# Side-chain choices for a minibinder against an Actinomycetota transcriptional regulator

This site posed a problem of mixed chemistry: aliphatic and aromatic side chains lay among histidines and charged residues, across helices, strands and loops. A binder had to cover the oily surfaces without stranding the polar groups. The target was a transcriptional regulator from Actinomycetota, and the starting design was a two-helix minibinder of 65 residues.

Target sequence: MTAAGTAEGRGNMSQQSVVEELQRLGMSGYEAKAYVALVAAGTPLNGYEVAKRSGVPRSTVYETLGKLVSRGAAYEVRAGEASVGYISLPPSALLDRMRRDFDQSIETLRAELPQVASPPQVRLVHSMVDRASLLDRAEDVVAAAQTDLFLSGWPEEIAELKPLVKRAADEGVDVSVVSFGEDPDPVGNTIAHRFSKPEVVLENLGCRLLVIAADREQAVIGGIVNGEAWGVYTDDPAVVLVAVEYVRHDIAMHLIAEKFDVEDFEQFWTSDPALNHLRADHGAAAALLRRSAGQAAQARRPRRRTPKSGSATTQSSK

Starting binder: MSSIEDFFFKPQAFKTAGFFLLIAEKLEQQDDDGDGDSDEERERRRRLRRRLIRMAIRMLRKALR

Folding the sequences together gives this model.
Amino acid sequence: MTAAGTAEGRGNMSQQSVVEELQRLGMSGYEAKAYVALVAAGTPLNGYEVAKRSGVPRSTVYETLGKLVSRGAAYEVRAGEASVGYISLPPSALLDRMRRDFDQSIETLRAELPQVASPPQVRLVHSMVDRASLLDRAEDVVAAAQTDLFLSGWPEEIAELKPLVKRAADEGVDVSVVSFGEDPDPVGNTIAHRFSKPEVVLENLGCRLLVIAADREQAVIGGIVNGEAWGVYTDDPAVVLVAVEYVRHDIAMHLIAEKFDVEDFEQFWTSDPALNHLRADHGAAAALLRRSAGQAAQARRPRRRTPKSGSATTQSSK
Amino acid sequence: MSSIEDFFFKPQAFKTAGFFLLIAEKLEQQDDDGDGDSDEERERRRRLRRRLIRMAIRMLRKALR
């Protein structure tokens, strides 16, 4: 019957498809089938009629209808005699109520769900092992920024992040960038490092270092060397603080140095007696080097020699 | 190396080394607390920790010479 198919075809987003969407909103499969049958009928149905029209088993249909009545999606009505009929809550009323209930539950969970968590063990996500995965995580952090964004990196990496950095700035995020090379399309408060060639910085750091902090709440720190990369993502407050201050310190030093001619700065830095103590004392750095070298030597020791010494029971203490 | 380059790089080397060593310490703490991590995740974490310590040592040695 081709003529009947046009009207039914338009209204026949299949009942299975409608049932599936109701299930996504929290109804059971049987509840959704029973509700759709009640809506389609447009008149009161008893449980037998619901079972027949919906395909809900007769053994289950009265329990299913009870659940619909309990949630207000259907109502019991008198069917004249001593029998009970059921009618649906109209679809628009049901959907409007579901939207309000979900919105309210989401707002409650937004306030309360974070408080259920144990104090988080802050974790450093360290799965970024190549440039692409590092930049993917960097893009996620930049896109999430809502108040401020600190970024330090090389023009190659900054250029790939630039569309998202521009979007953040356009949305009112306070953007600060340090570029180790010329940035032809600066965003926000961009400083291009002018006092050392990028190649010298790369050699001294041993990588193209990328530091990003968003909203003072999360950070990405990573390095790129010869096609390899390493990276860490974290919300650890101490790591995020240092990431933020790392970038802020570079900006401040650059702006201060820009107030001097290079020759005047070199004379001041090398000759002013007030700076003697700052130039001479590296005792804390030397102590840190000795400690770190000791830790590195211990990490290279051969693994344990016997299976017993490798037992989990001997490794339980911290 | 010019003195202005030294002005920027010596403090940067020290703070970068300190930053890497902070991260390395956090990764080590994660090993201590990391029930349920796969062997692959633990080994990746240890490799990163070693890399960060090695890079910090290199930077400190260069800056202290």

All structures and binding outcomes here were computed predictions, not measurements. Each candidate was made from the parent sequence, meaning the best design up to that point. Positions up to 65 refer to the binder, and higher numbers to the target.

## 1. Arg44Gln

With Arg44Gln swapped in, the candidate was predicted to bind much like the parent sequence and was not kept. In the second helix, arginine had rested against target His126, which glutamine only grazed. That contact appeared dispensable.

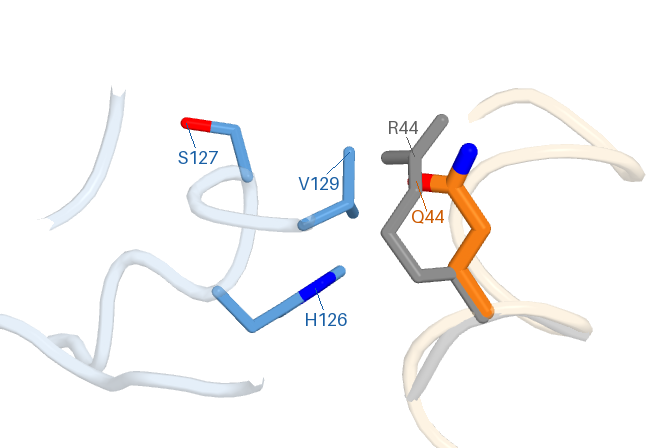
Arg44Gln near target His126, Ser127 and Val129, with the old side chain gray, the new one orange and target residues blue. Dashes in these pictures mark polar contacts in a single prediction; only those that persist from model to model count as bonds in the text.

## 2. Ser3Asp + Gln12Glu + Gln30Leu

Ser3Asp + Gln12Glu + Gln30Leu was a large predicted setback. Position 3 lost its packing against target Glu266, Glu12 exchanged a hydrogen bond to Tyr246 for proximity to Asp250, and Leu30 could not hydrogen-bond to the Leu124 backbone. Repulsion between acids was a plausible cause, though no edit was isolated.

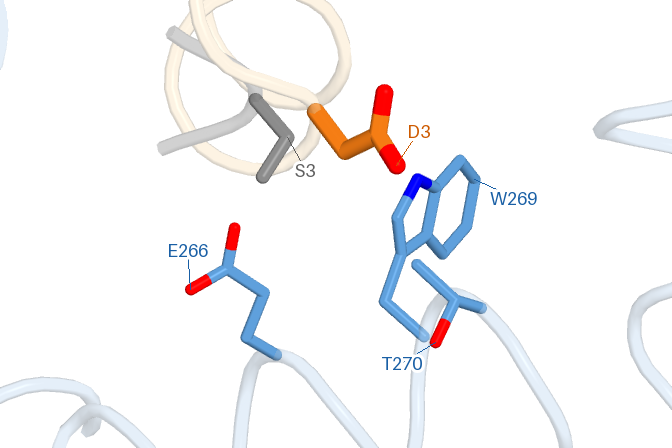
Ser3Asp with target Glu266, Trp269 and Thr270.

## 3. Phe20Tyr + Leu21Asp + Leu60Phe

In the Phe20Tyr + Leu21Asp + Leu60Phe candidate, predicted recognition of the target was far poorer. Phe20 had lain against target Leu209 and Trp230, and both leucines against Leu288. The candidate could not be placed reliably, leaving its contacts unknown. Burying aspartate beside a leucine may have been costly.

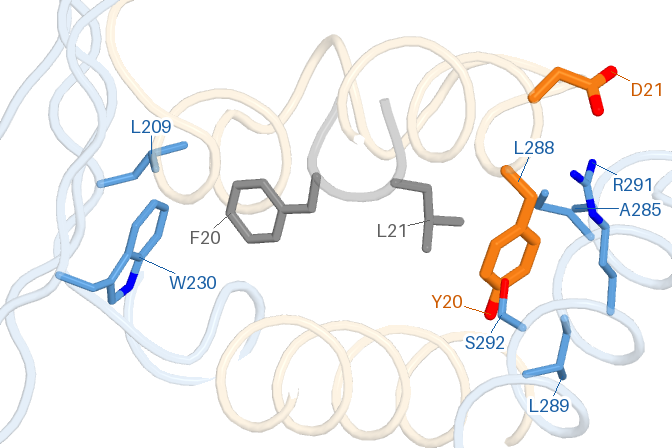
Phe20Tyr and Leu21Asp overlaid on the parent pose, near target Leu209, Trp230, Leu288 and Ser292.

## 4. Asp32Leu

Modelled binding after Asp32Leu remained comparable, and the parent sequence stayed. Neither side chain, late in the first helix, made lasting contact with the target, which probably explained the tolerance.

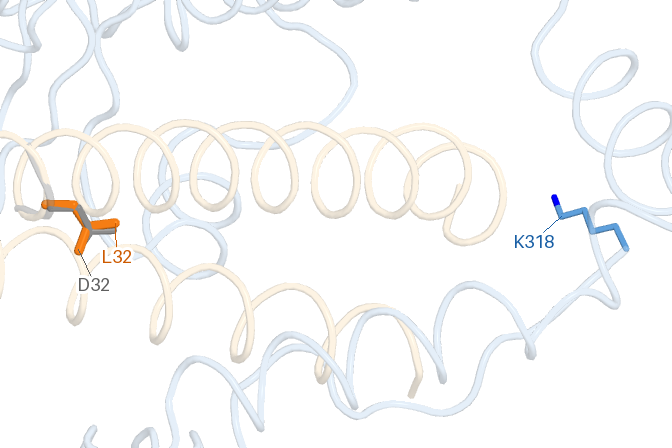
Asp32Leu with target Lys318.

## 5. Phe8Tyr

Built from the parent sequence, the Phe8Tyr candidate was the stronger predicted binder and was carried forward. This first-helix ring stayed among target His193, Phe195, Met253 and His254, while its new hydroxyl hydrogen-bonded to Asp250. Tyrosine seemed to suit a pocket offering both ring packing and a polar partner, although binder Gln12 lost its bond to Tyr246.

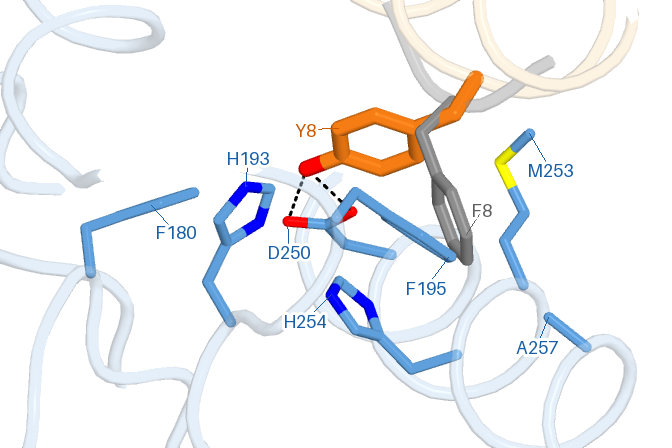
Phe8Tyr among target His193, Phe195, Asp250, Met253 and His254.

## 6. Leu27Ile

Swapping in Leu27Ile left predicted binding level with the new parent sequence, so the edit was dropped. Packing moved from target Leu124 to Val125, apparently an even trade of hydrophobic neighbors.

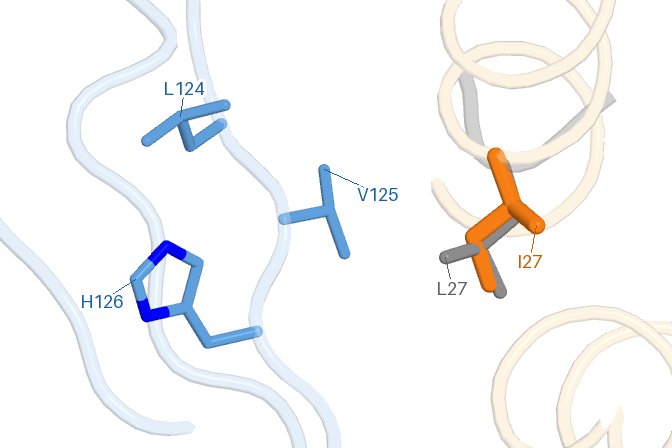
Leu27Ile beside target Leu124, Val125 and His126.

## 7. Tyr8Lys + Arg44Lys + Arg45Ala

Tyr8Lys + Arg44Lys + Arg45Ala was computed to be a major setback. Lys8 held none of the ring's contacts, positions 44 and 45 no longer packed against target His126, and the binder shifted. Losing the aromatic side chain probably mattered, but its share could not be separated.

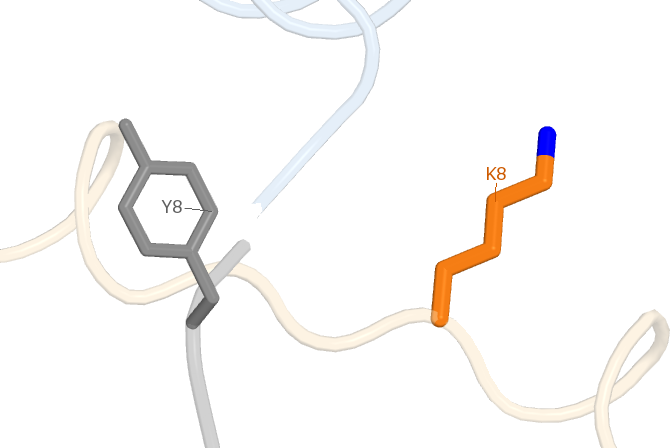
Tyr8Lys, with the parent binder overlaid on the candidate's pose.

## 8. Leu60Val

In the Leu60Val candidate, modelled recognition was poorer. Leucine had reached from the second helix to target Leu288 and Leu289, whereas valine made no persistent contact. The shorter side chain was probably unable to span the gap.

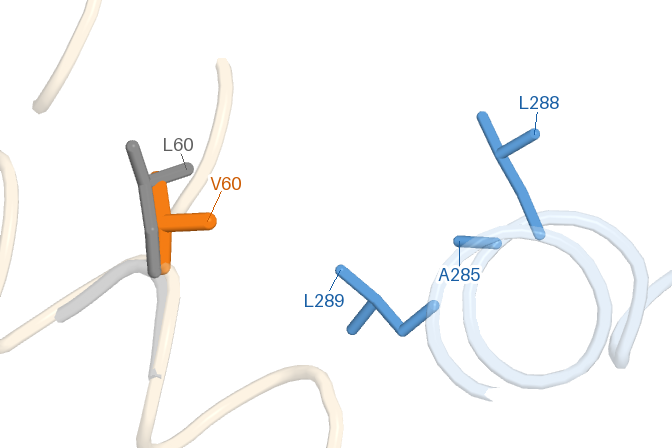
Leu60Val with target Ala285, Leu288 and Leu289.

## 9. Lys15Met + Lys26Val + Arg61Val

Predicted binding deteriorated after Lys15Met + Lys26Val + Arg61Val. Met15 still touched target Tyr246 and Val61 still touched Leu289, but Val26 lacked the lysine's salt bridge to Asp236. Hydrophobic packing perhaps failed to repay the lost charge pairing, although all three edits removed positive charge.

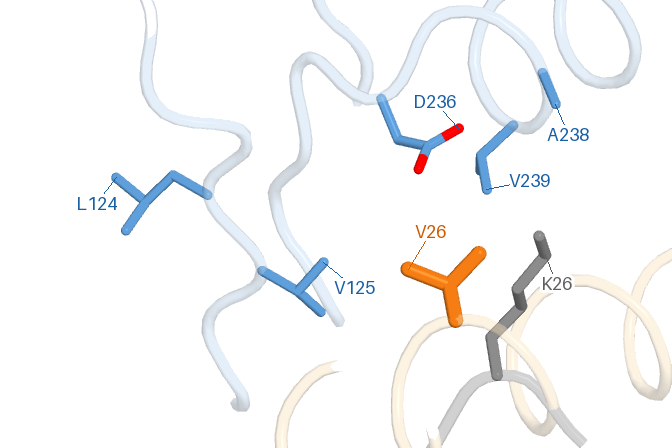
Lys26Val near target Leu124, Val125, Asp236 and Val239.

## 10. Ser2Lys + Ile23Val + Arg44Thr

The Ser2Lys + Ile23Val + Arg44Thr candidate was a weaker predicted binder than the parent sequence. Val23 retained target Val232 but lost Ile221, Thr44 lost its packing against His126, and Lys2 found no regular partner. Since position 44 had tolerated glutamine, the shortening at 23 was a reasonable but unproven suspect.

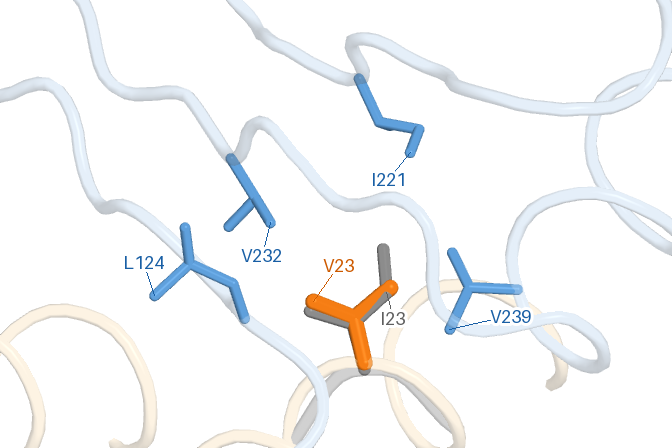
Ile23Val among target Leu124, Ile221, Val232 and Val239.

## 11. Leu22Tyr

With Leu22Tyr swapped in, the binder ended up weaker in the prediction. Tyrosine kept target Val239 and Val242 and added Ala238, but binder Phe19 lost packing against Val211, as did Lys26 against Asp236. The larger ring may have disturbed its neighbors along the helix.

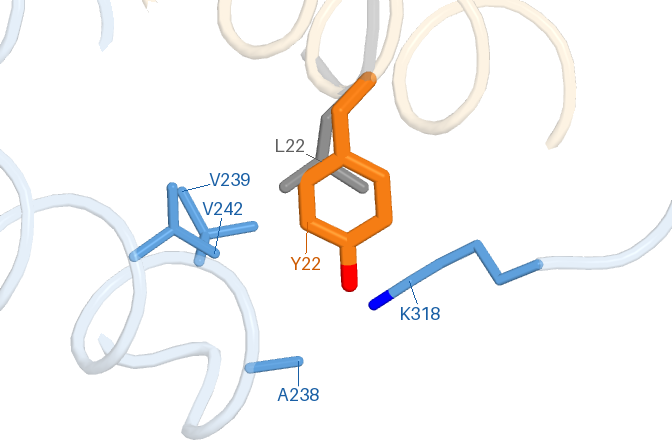
Leu22Tyr beside target Ala238, Val239 and Val242.

## 12. Lys10Ser

Lys10Ser was predicted to be a severe setback. Lysine had leaned on target His282, while serine had no stable partner. The binder shifted, and Ser3 and Asp6 lost contact with target Trp269. The long side chain may have helped seat the first helix, though its local contact hardly explained so large an effect.

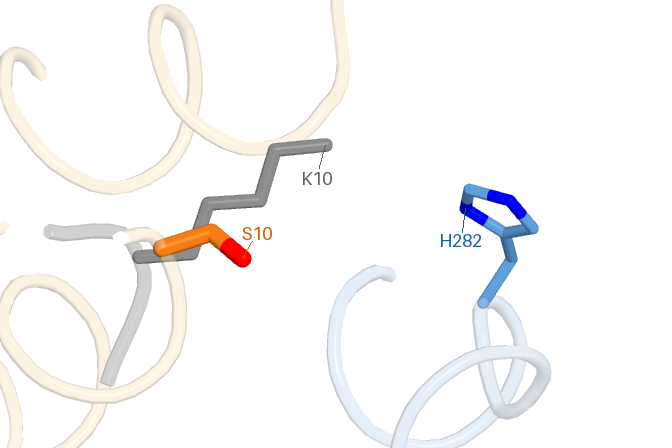
Lys10Ser with target His282.

## 13. Gln12Glu + Met59Ile + Leu64Met

In the Gln12Glu + Met59Ile + Leu64Met candidate, computed recognition was poorer. Glu12 left target Leu205 and hydrogen-bonded to His193, again lying near Asp250. Ile59 kept Leu205, Met64 lost His282, and the pose moved. Both glutamate candidates were consistent with repulsion at position 12, but neither tested it alone.

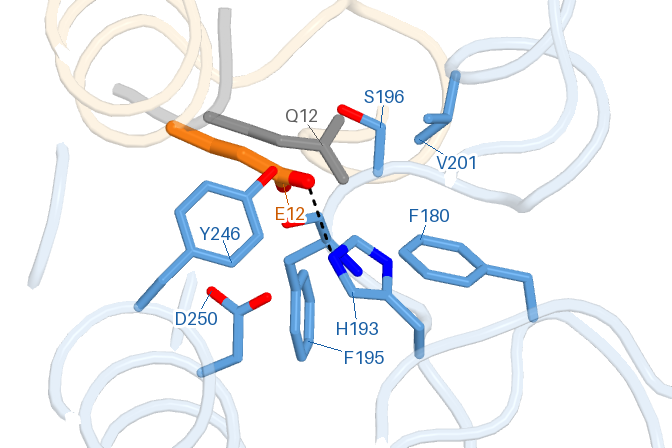
Gln12Glu near target His193, Tyr246 and Asp250.

## 14. Tyr8Phe + Phe9Leu + Asp32Asn

Expected binding after Tyr8Phe + Phe9Leu + Asp32Asn remained comparable, and the parent sequence was retained. Phe8 gave up the hydrogen bond to target Asp250, while position 9 moved from His193, Phe195 and Ser196 to Val200, Val201 and Asn204. Asn32 stayed off the interface. The new contacts may have offset the missing hydroxyl.

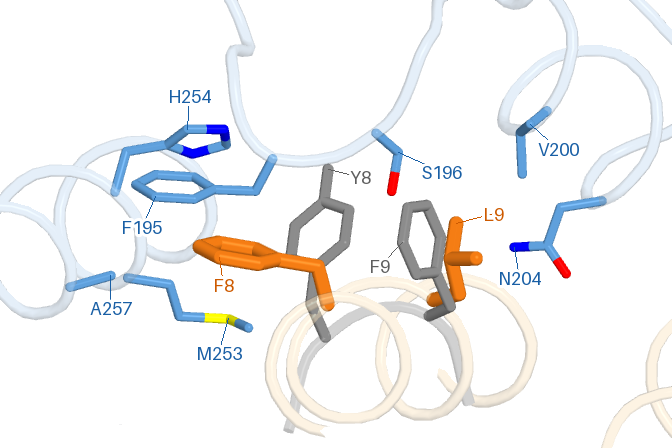
Tyr8Phe and Phe9Leu near target Phe195, Val200, Asn204 and Met253.

## 15. Gln12Leu + Phe19Leu + Met59Ile

Made from the parent sequence, Gln12Leu + Phe19Leu + Met59Ile was the stronger predicted binder, and all three edits were carried forward. Leu12 and Ile59 both maintained contact with target Leu205. Leu19 kept Ile221, Val242 and Tyr246 but gave up Val211, Val239 and Ala243. A more hydrophobic surround for Leu205 may have helped, though no single edit could be credited.

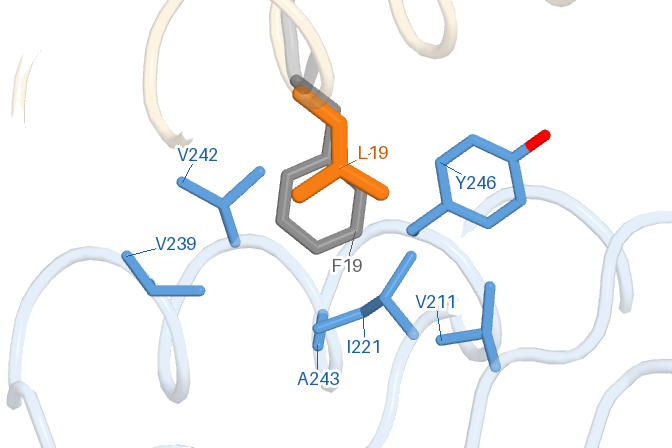
Phe19Leu among target Val211, Ile221, Val242 and Tyr246.

## 16. Phe14Tyr + Leu19Tyr + Leu22Tyr

Swapping in Phe14Tyr + Leu19Tyr + Leu22Tyr gave a much weaker predicted binder. Tyr14 lost target His282, Tyr19 hydrogen-bonded to the backbone of Val239 and Ala243, and Tyr22 again added Ala238. The new bonds may not have repaid the burial of hydroxyls, and Leu22Tyr had already been unfavorable alone.

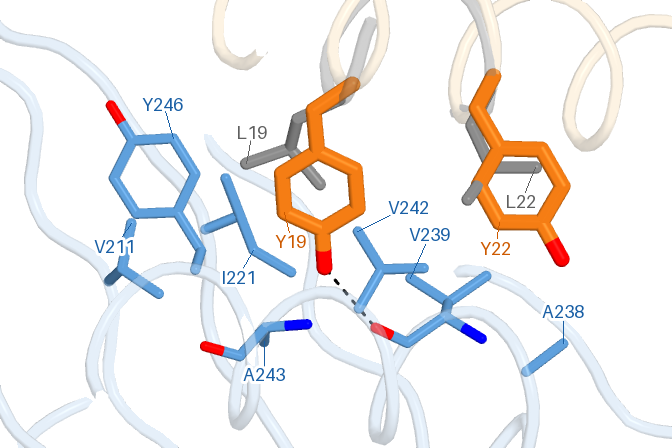
Leu19Tyr and Leu22Tyr near target Ile221, Ala238, Val239, Val242 and Ala243.

## 17. Ser3Glu + Arg51Ala + Leu52Ile

Ser3Glu + Arg51Ala + Leu52Ile was modelled as a large setback. Glu3 lost serine's hydrogen bond to target Glu266 and lay against Thr270. Ala51 lost both a salt bridge to Glu228 and packing against Trp230, which Ile52 still touched. The losses at either 3 or 51 could have contributed.

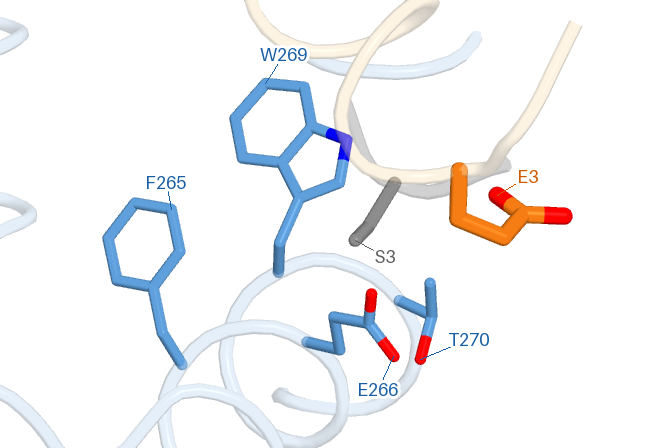
Ser3Glu with target Phe265, Glu266, Trp269 and Thr270.

## The resulting design and the target's preferences

The best predicted binder was candidate 15, which differed from the start by Phe8Tyr + Gln12Leu + Phe19Leu + Met59Ile. Its interface was modelled with confidence.

Final binder: MSSIEDFYFKPLAFKTAGLFLLIAEKLEQQDDDGDGDSDEERERRRRLRRRLIRMAIRILRKALR

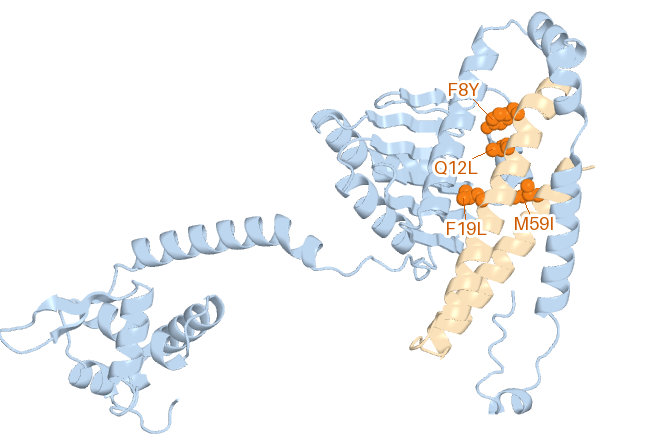
The whole final complex, with the target pale blue, the binder pale orange and the side chains changed from the start as orange spheres.

The predictions favored an aromatic ring at binder position 8, with tyrosine able to reach target Asp250, and preferred lysine to serine at 10. Leucine did better than tyrosine at 22 and better than valine at 60. Aliphatic residues at 12, 19 and 59 were favored as a set. Binder Phe7, Phe20, Ile23 and Leu64 supplied further hydrophobic packing, while the salt bridges from Lys26 and Arg51 looked worth preserving, on evidence from combined edits only.

Positions 27, 32 and 44 tolerated the single edits tried. Less certainly, because other edits accompanied them, the predictions disfavored acids at 3 and 12 near the target's own acids, aspartate at 21, and extra tyrosines at 14 and 19 along the hydrophobic face.